# Refining a minibinder against an Arthrobacter EthD family reductase

Target, an EthD family reductase from Arthrobacter: MHTLVVLFRQPRDPAAFRRHYRNVHLPLVRNIPGLRELRASEELRSAEEQPPYFALFEADFDDESAMQESLTTAEGQAANADIPRFATGGLTVFTYRN

Starting binder: SKVPEEQIDIALRLAEIMAEKKKGTKMGELIAKKLKELEELVASGDDSDETQIKILEVMNFLTFNITIPALSDPGILSEEDMADLRELQKYVFN

Co-folded model of the target and the binder:
């Protein structure tokens, strides 16, 4: 199992982020062929005064090759192209083997 | 505002490198297609806000899709190219 993680930083307009994320972005991600499981949160909490991240998702694929192939599909391209439409505060991407 | 030329140059170079490294794969084809799109936007010479936004959108797309194999395929990029990718990520994802 290979997992793609995206951590979103504080957006310029949190309410606009949440509306687009819920109603547009996450549905696009759910349509990606080969996606096994999606875990997402809009309520990240931290003991730090200035939490570094606002939201996240984790997307599971069978392996590294399956992940790359899934991201090249029309659905994967659409999800990727959507990111700058709401991720105004920036993001961090990493992957891990699960 | 205008996307810095040095960041565009990094994106173009890394996209070309990764498209070649992934040649014959769907990921390599996708990167090559978007590389061509970025080249056309830059070659237009159009400094309008609309074109700068499109450049950033294509650079965002490229940076994400270069990052995936850079993280997943051990050693596919040199340490020098990985350092350039981190610089590009700071600009594009920040």
């Amino acid at each position: 199992m290979h997992t793609l993680v995206v951590l979103f930083r504080q957006p310029r307009d949190p309410a606009a982020f949440r509306r687009h994320y819920r109603n547009v972005h996450l549905p696009l991600v759910r349509n990606i062929p080969g996606l096994r499981e999606l875990r997402a949160s809009e309520e990240l909490r931290s003991a730090e005064e200035q939490p570094p991240y606002f939201a996240l998702f984790e997307a599971d694929f069978d392996d590294e090759s399956a992940m790359q192939e899934s991201l090249t599909t029309a659905e994967g391209q659409a999800a990727n192209a959507d990111i700058p439409r709401f991720a105004t505060g920036g993001l961090t991407v990493f992957t891990y083997r699960n | 505002s205008k996307v810095p030329e040095e960041q565009i140059d990094i994106a173009l170079r890394l996209a070309e490198i990764m498209a070649e490294k992934k040649k014959g794969t769907k990921m390599g084809e996708l990167i090559a297609k978007k590389l061509k799109e970025l080249e056309e936007l830059v070659a237009s010479g159009d400094d309008s806000d609309e074109t700068q936004i499109k450049i950033l959108e294509v650079m965002n797309f490229l940076t994400f899709n270069i990052t995936i194999p850079a993280l997943s395929d051990p050693g596919i990029l040199s340490e020098e190219d990985m350092a350039d990718l981190r610089e590009l990520q700071k600009y594009v994802f920040n």

All structures and binding outcomes here are computed predictions, not laboratory measurements.

## Step 1: lysine in place of Met27, aspartate of Glu57, methionine of Phe93, arginine of Asn94

Do these binder swaps make predicted binding worse than in the starting design, our incumbent?

Result: Yes, far worse. In the incumbent, helix 2's Met27 rests against target Gln68 and Thr72, while helix 4's Phe93 packs and pairs backbones with target strand residue Leu91. The variant cannot be placed reliably, so contacts cannot explain the loss.

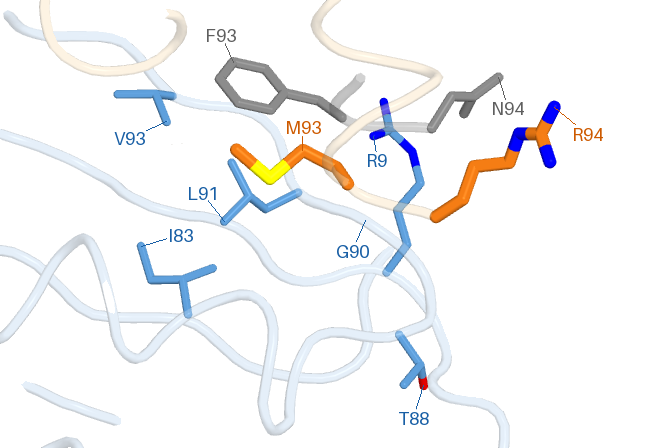
Methionine and arginine in place of Phe93 and Asn94, near target Arg9 and Leu91, with old side chains gray, new ones orange and target residues blue. Dashes in these pictures mark polar contacts in a single prediction; some don't hold up in repeat predictions, and the text doesn't count them.

## Step 2: asparagine in place of Leu71, isoleucine of Phe93

We need to match the incumbent. Does this variant clear that bar?

Result: No, it is predicted to fall far short. On helix 3, Asn71 trades packing against target Phe94 for a hydrogen bond to target Val93's backbone. Ile93 touches target Gly90 and Leu91 but loses the backbone pairing. Either change could weaken the hold on these strands.

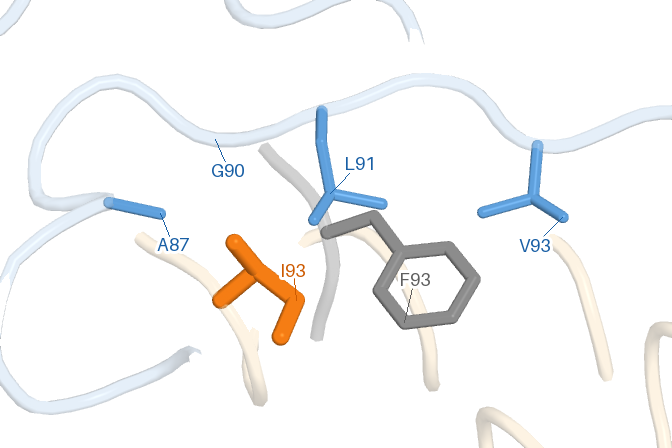
Isoleucine in place of Phe93, near target Gly90 and Leu91.

## Step 3: leucine in place of Phe61, Ile68 and Phe93, asparagine of Ser72

Do these swaps leave predicted binding unchanged?

Result: No, it drops sharply. Helix 3's Phe61 covers target Gln77, Asn80 and Ala81, which leucine hardly reaches, and the pairing with target Leu91 disappears. Binder Leu68 and Asn72 keep their partners, target Leu71 and Glu64 respectively.

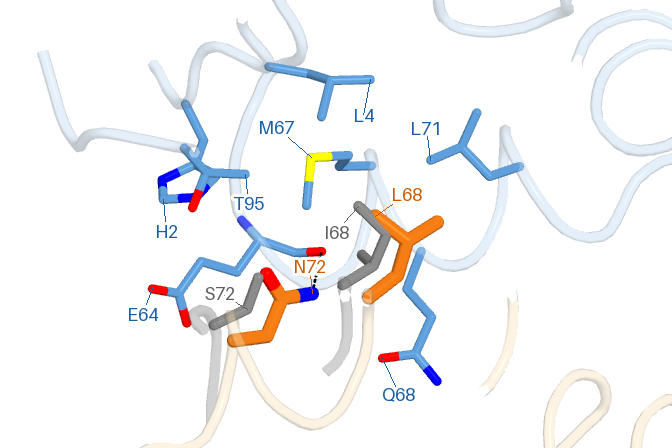
Asparagine and leucine in place of Ser72 and Ile68, near target Glu64 and Leu71.

## Step 4: arginine in place of Leu30, alanine of Pro69, tyrosine of Leu71, valine of Ser72

Should we consider this a downgrade?

Result: Yes, a large predicted downgrade, with no dependable binding arrangement. Helix 2's Leu30 ordinarily lies against target Thr72 and Gln77. A charge there might fit poorly, but no swap can be singled out.

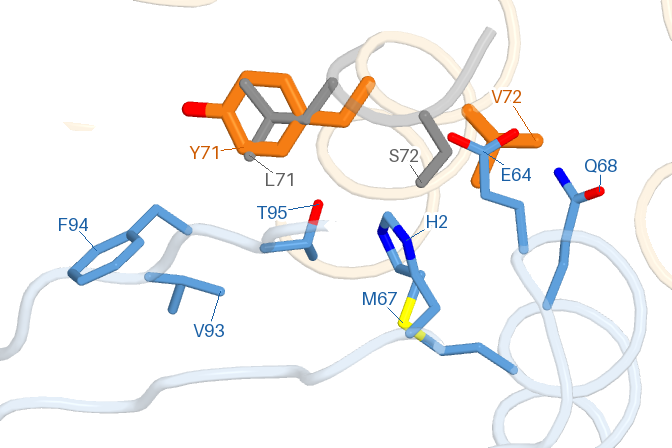
Valine and tyrosine in place of Ser72 and Leu71, near target Glu64 and Phe94.

## Step 5: tyrosine in place of Asn65

How does this affect recognition of the target?

Result: Predicted recognition improves, and this becomes the incumbent. On helix 3, Asn65 only grazes target Asn80. Tyrosine packs against target Leu71, Thr72 and Asn80 and hydrogen-bonds to the backbone of target Leu71, Gly76 and Gln77. Its long, hydroxyl-tipped ring probably bridges a gap asparagine cannot.

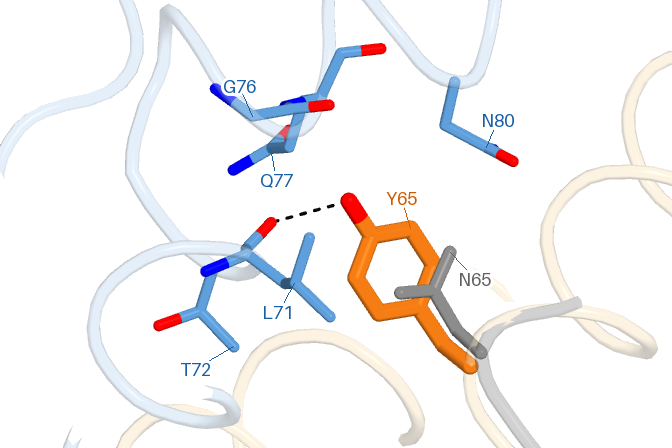
Tyrosine in place of Asn65, near target Leu71, Gly76 and Asn80.

## Step 6: leucine in place of Phe61, alanine of Leu71

Is this variant a worse binder than the incumbent?

Result: Yes, it is predicted to be worse. Position 61 shifts from target Gln77 to Asn80 and Ala81, and the short Ala71 no longer reaches target Phe94. Binder Asp73 also approaches target Glu64, a potentially repulsive pairing.

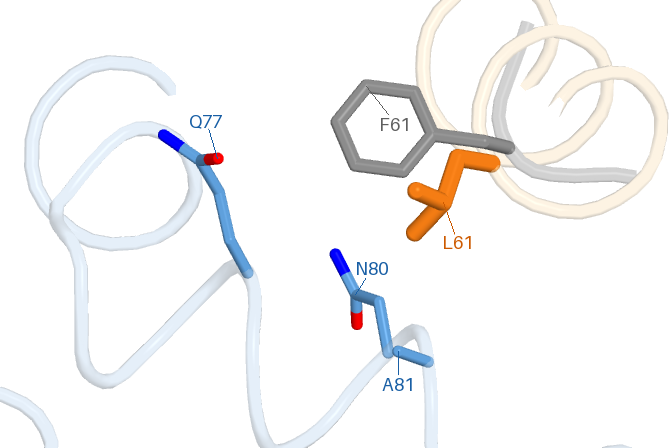
Leucine in place of Phe61, near target Asn80 and Ala81.

## Step 7: glutamine in place of Met27, phenylalanine of Leu30 and Asn60, leucine of Phe93

Does this combination at least match the incumbent?

Result: No, it falls far short in the prediction. Helix 3's Phe60 gains packing against target Asn80, Ile83 and Pro84, and Gln27 hydrogen-bonds to target Gln68. However, positions 27 and 30 both leave target Thr72, which may cost more.

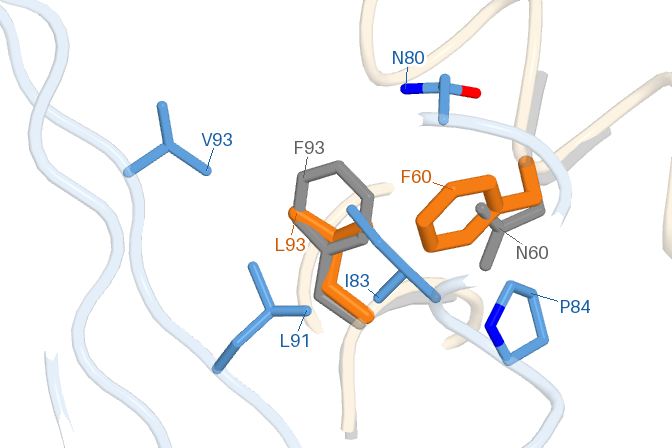
Leucine and phenylalanine in place of Phe93 and Asn60, near target Leu91 and Pro84.

## Step 8: lysine in place of Glu20, isoleucine of Met27, leucine of Ile68, glutamine of Phe93

Does binding stay the same?

Result: No, computed binding goes down. Position 20, on helix 1, stays off the interface. Binder Ile27 and Leu68 both lose target Gln68, and Gln93 loses the backbone pairing with target Leu91, so the damage may be shared.

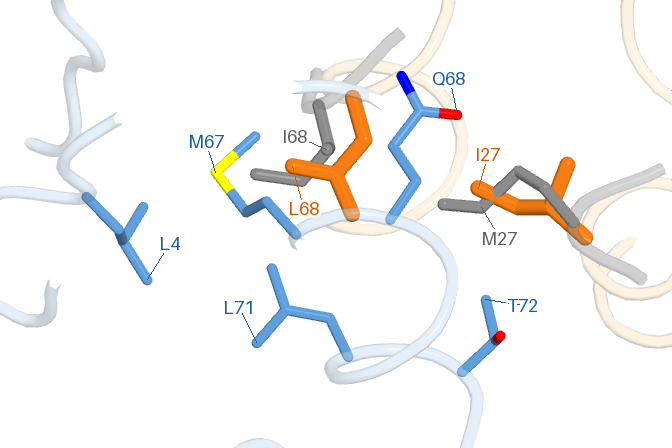
Leucine and isoleucine in place of Ile68 and Met27, near target Gln68, Leu71 and Thr72.

## Step 9: glutamine in place of Phe61

Is this a downgrade?

Result: No, the prediction is essentially a lateral move, and the incumbent stays. Gln61 touches target Ala81 instead of Gln77, while binder Tyr65 leaves target Leu71 and Thr72 and hydrogen-bonds to Asn80. An aromatic ring seems dispensable at 61.

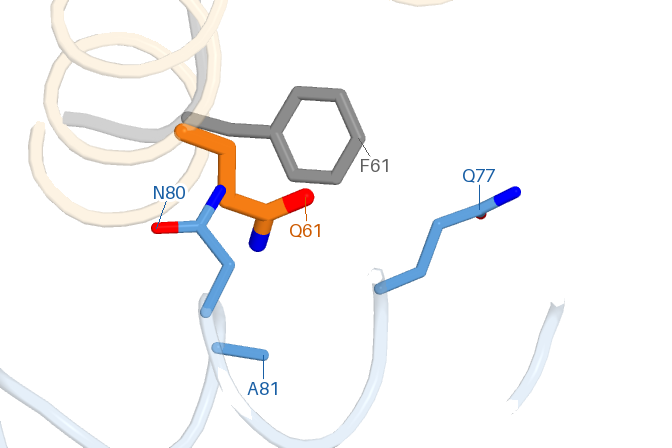
Glutamine in place of Phe61, near target Gln77 and Ala81.

## Step 10: glutamate in place of Lys22, phenylalanine of Met27, alanine of Tyr65, leucine of Phe93

What happens to recognition?

Result: It is predicted to suffer. Alanine gives up Tyr65's hydrogen bonds and packing, and helix 1's Glu22 lacks lysine's bond to target Gln68. Phe27 additionally reaches target Leu71, apparently without compensating.

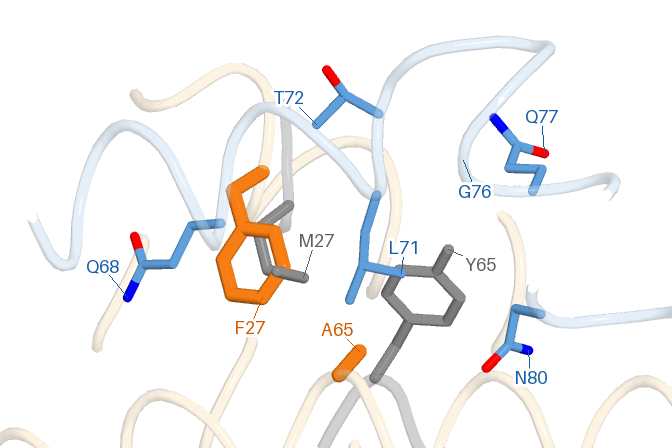
Alanine and phenylalanine in place of Tyr65 and Met27, near target Gln68, Leu71 and Asn80.

## Step 11: histidine in place of Lys22, threonine of Phe93

Does this variant bind less well?

Result: Yes, its predicted binding is worse. The shorter His22 only brushes target Gln68. Thr93 still touches target Leu91 but offers less nonpolar surface and pairs with target Gly90's backbone instead.

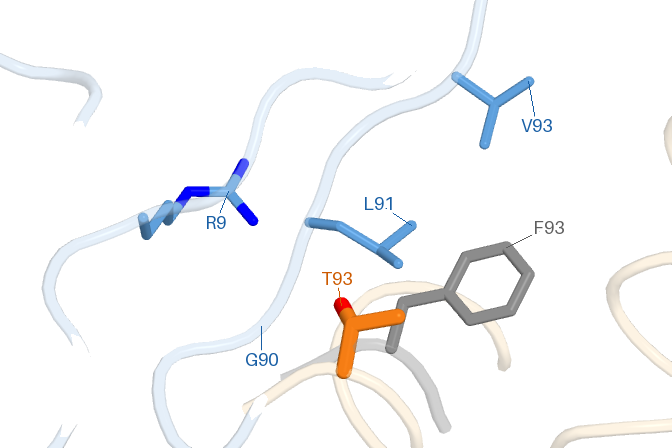
Threonine in place of Phe93, near target Gly90 and Leu91.

## Step 12: asparagine in place of Gln7, phenylalanine of Glu57, histidine of Asn60, alanine of Ser72

Does this variant reach the incumbent's standard?

Result: Yes, it is predicted to surpass it, and all these swaps carry forward. On helix 3, previously idle position 57 now packs against target Pro84 and Arg85, and His60 against target Ile83 and Pro84. Flat rings plausibly suit this helical patch, though neither is tested alone. Asn7 makes no lasting contact. Ala72 keeps target Glu64, while the hydrogen bonds from binder positions 22 and 72 to target Gln68 vanish.

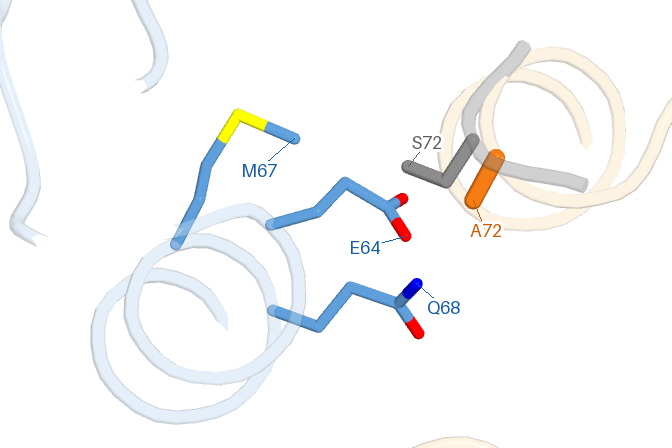
Alanine in place of Ser72, near target Glu64 and Gln68.

## Step 13: alanine in place of Lys26, serine of Phe57, histidine of Leu71, glutamine of Phe93

Is binding unaffected?

Result: No, modelled binding falls steeply. Helix 2's Ala26 scarcely reaches target Thr72, Ser57 abandons target Pro84 and Arg85, and Gln93 shifts its backbone pairing to target Gly90. Position 71 makes little contact either way. Lost packing probably contributes.

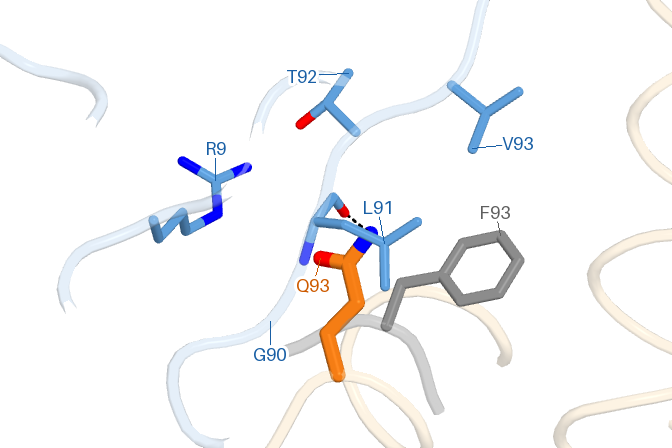
Glutamine in place of Phe93, near target Gly90 and Leu91.

## Step 14: arginine in place of Leu30, leucine of Phe57, aspartate of Phe61 and Pro69

Would this count as a downgrade?

Result: Yes, a large one in the prediction. Arg30 hydrogen-bonds to target Thr72's backbone, and Asp61 to target Gln77 and Asn80, but both surrender packing. Leu57 loses target Arg85. The new bonds may not repay the cost of stripping water from charged groups.

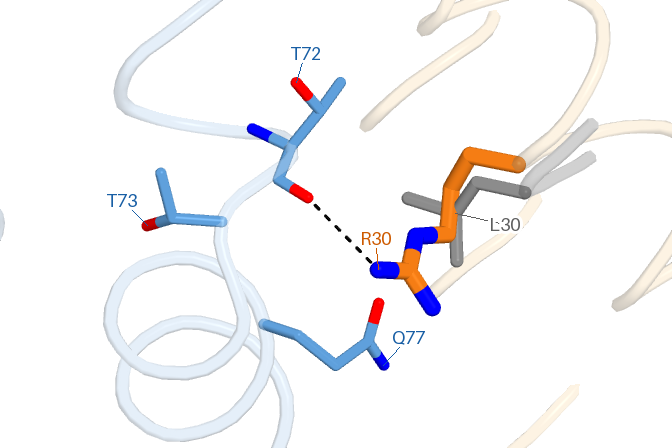
Arginine in place of Leu30, near target Thr72 and Gln77.

## Step 15: leucine in place of Phe93

How well does this variant recognise the target?

Result: Predicted recognition suffers. Leucine keeps the packing and backbone pairing with target Leu91 but loses a backbone hydrogen bond with target loop residue Arg9. The larger ring may seat this end of the binder better.

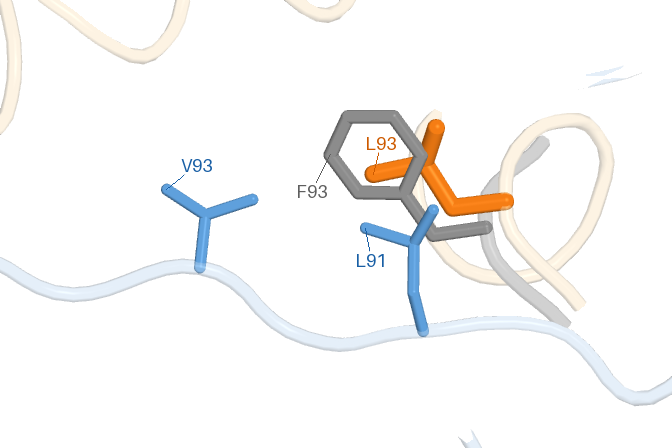
Leucine in place of Phe93, near target Leu91 and Val93.

## Step 16: glutamine in place of Phe61, valine of Pro69

Is this variant worse than the incumbent?

Result: No, it is predicted to be better, and both swaps are kept. Gln61 leaves target Gln77, keeps Ala81, and adds packing and a backbone hydrogen bond with Asn80. Binder Lys26 gains a salt bridge to target Glu69, while Tyr65 loses target Leu71 and Gly76. Val69, like proline, only skims target Gln68, though it might relieve strain in helix 3. Glutamine alone was neutral in an earlier background, so the credit is unresolved.

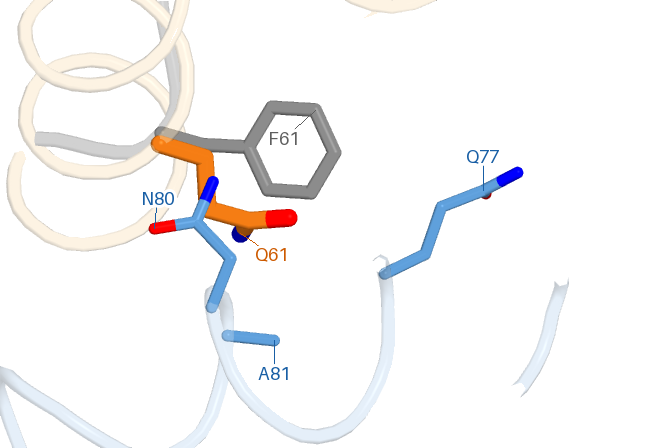
Glutamine in place of Phe61, near target Asn80 and Ala81.

## What this target wants

The best design, predicted to bind far better than the start: SKVPEENIDIALRLAEIMAEKKKGTKMGELIAKKLKELEELVASGDDSDETQIKILFVMHQLTFYITIVALADPGILSEEDMADLRELQKYVFN

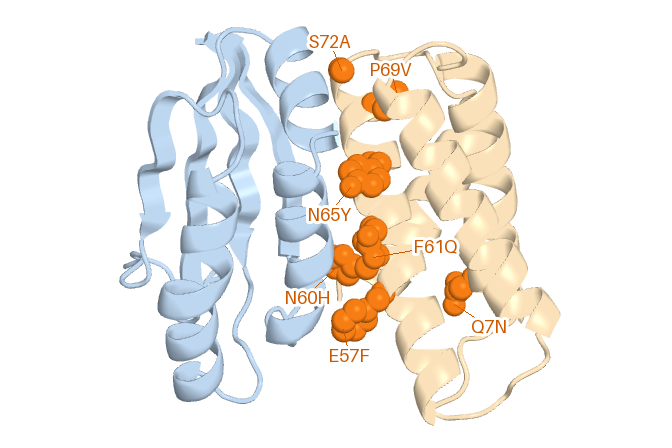
The final complex, with the target pale blue, the binder pale orange and side chains changed from the start as orange spheres.

The predictions favor broad packing across the target's helices and neighbouring strands. The clearest preferences, each tested alone, are binder Tyr65, finally packing and hydrogen-bonding with target Asn80, and Phe93 against target Leu91.

With less direct evidence, they favor rings at binder positions 57 and 60 over target Pro84, and glutamine at 61 beside target Asn80. Nonpolar Met27 and Leu30 cover target Thr72, with Lys26 pairing with target Glu69. Binder Phe64, Ile68, Leu71 and Ala72 complete the surface, meeting target Val93, Leu71, Phe94 and Glu64 respectively.

The predictions argue against replacing Phe93 and, in combined swaps, against shrinking positions 57 or 65, replacing binder Leu71, or putting charges at 27, 30 or 61.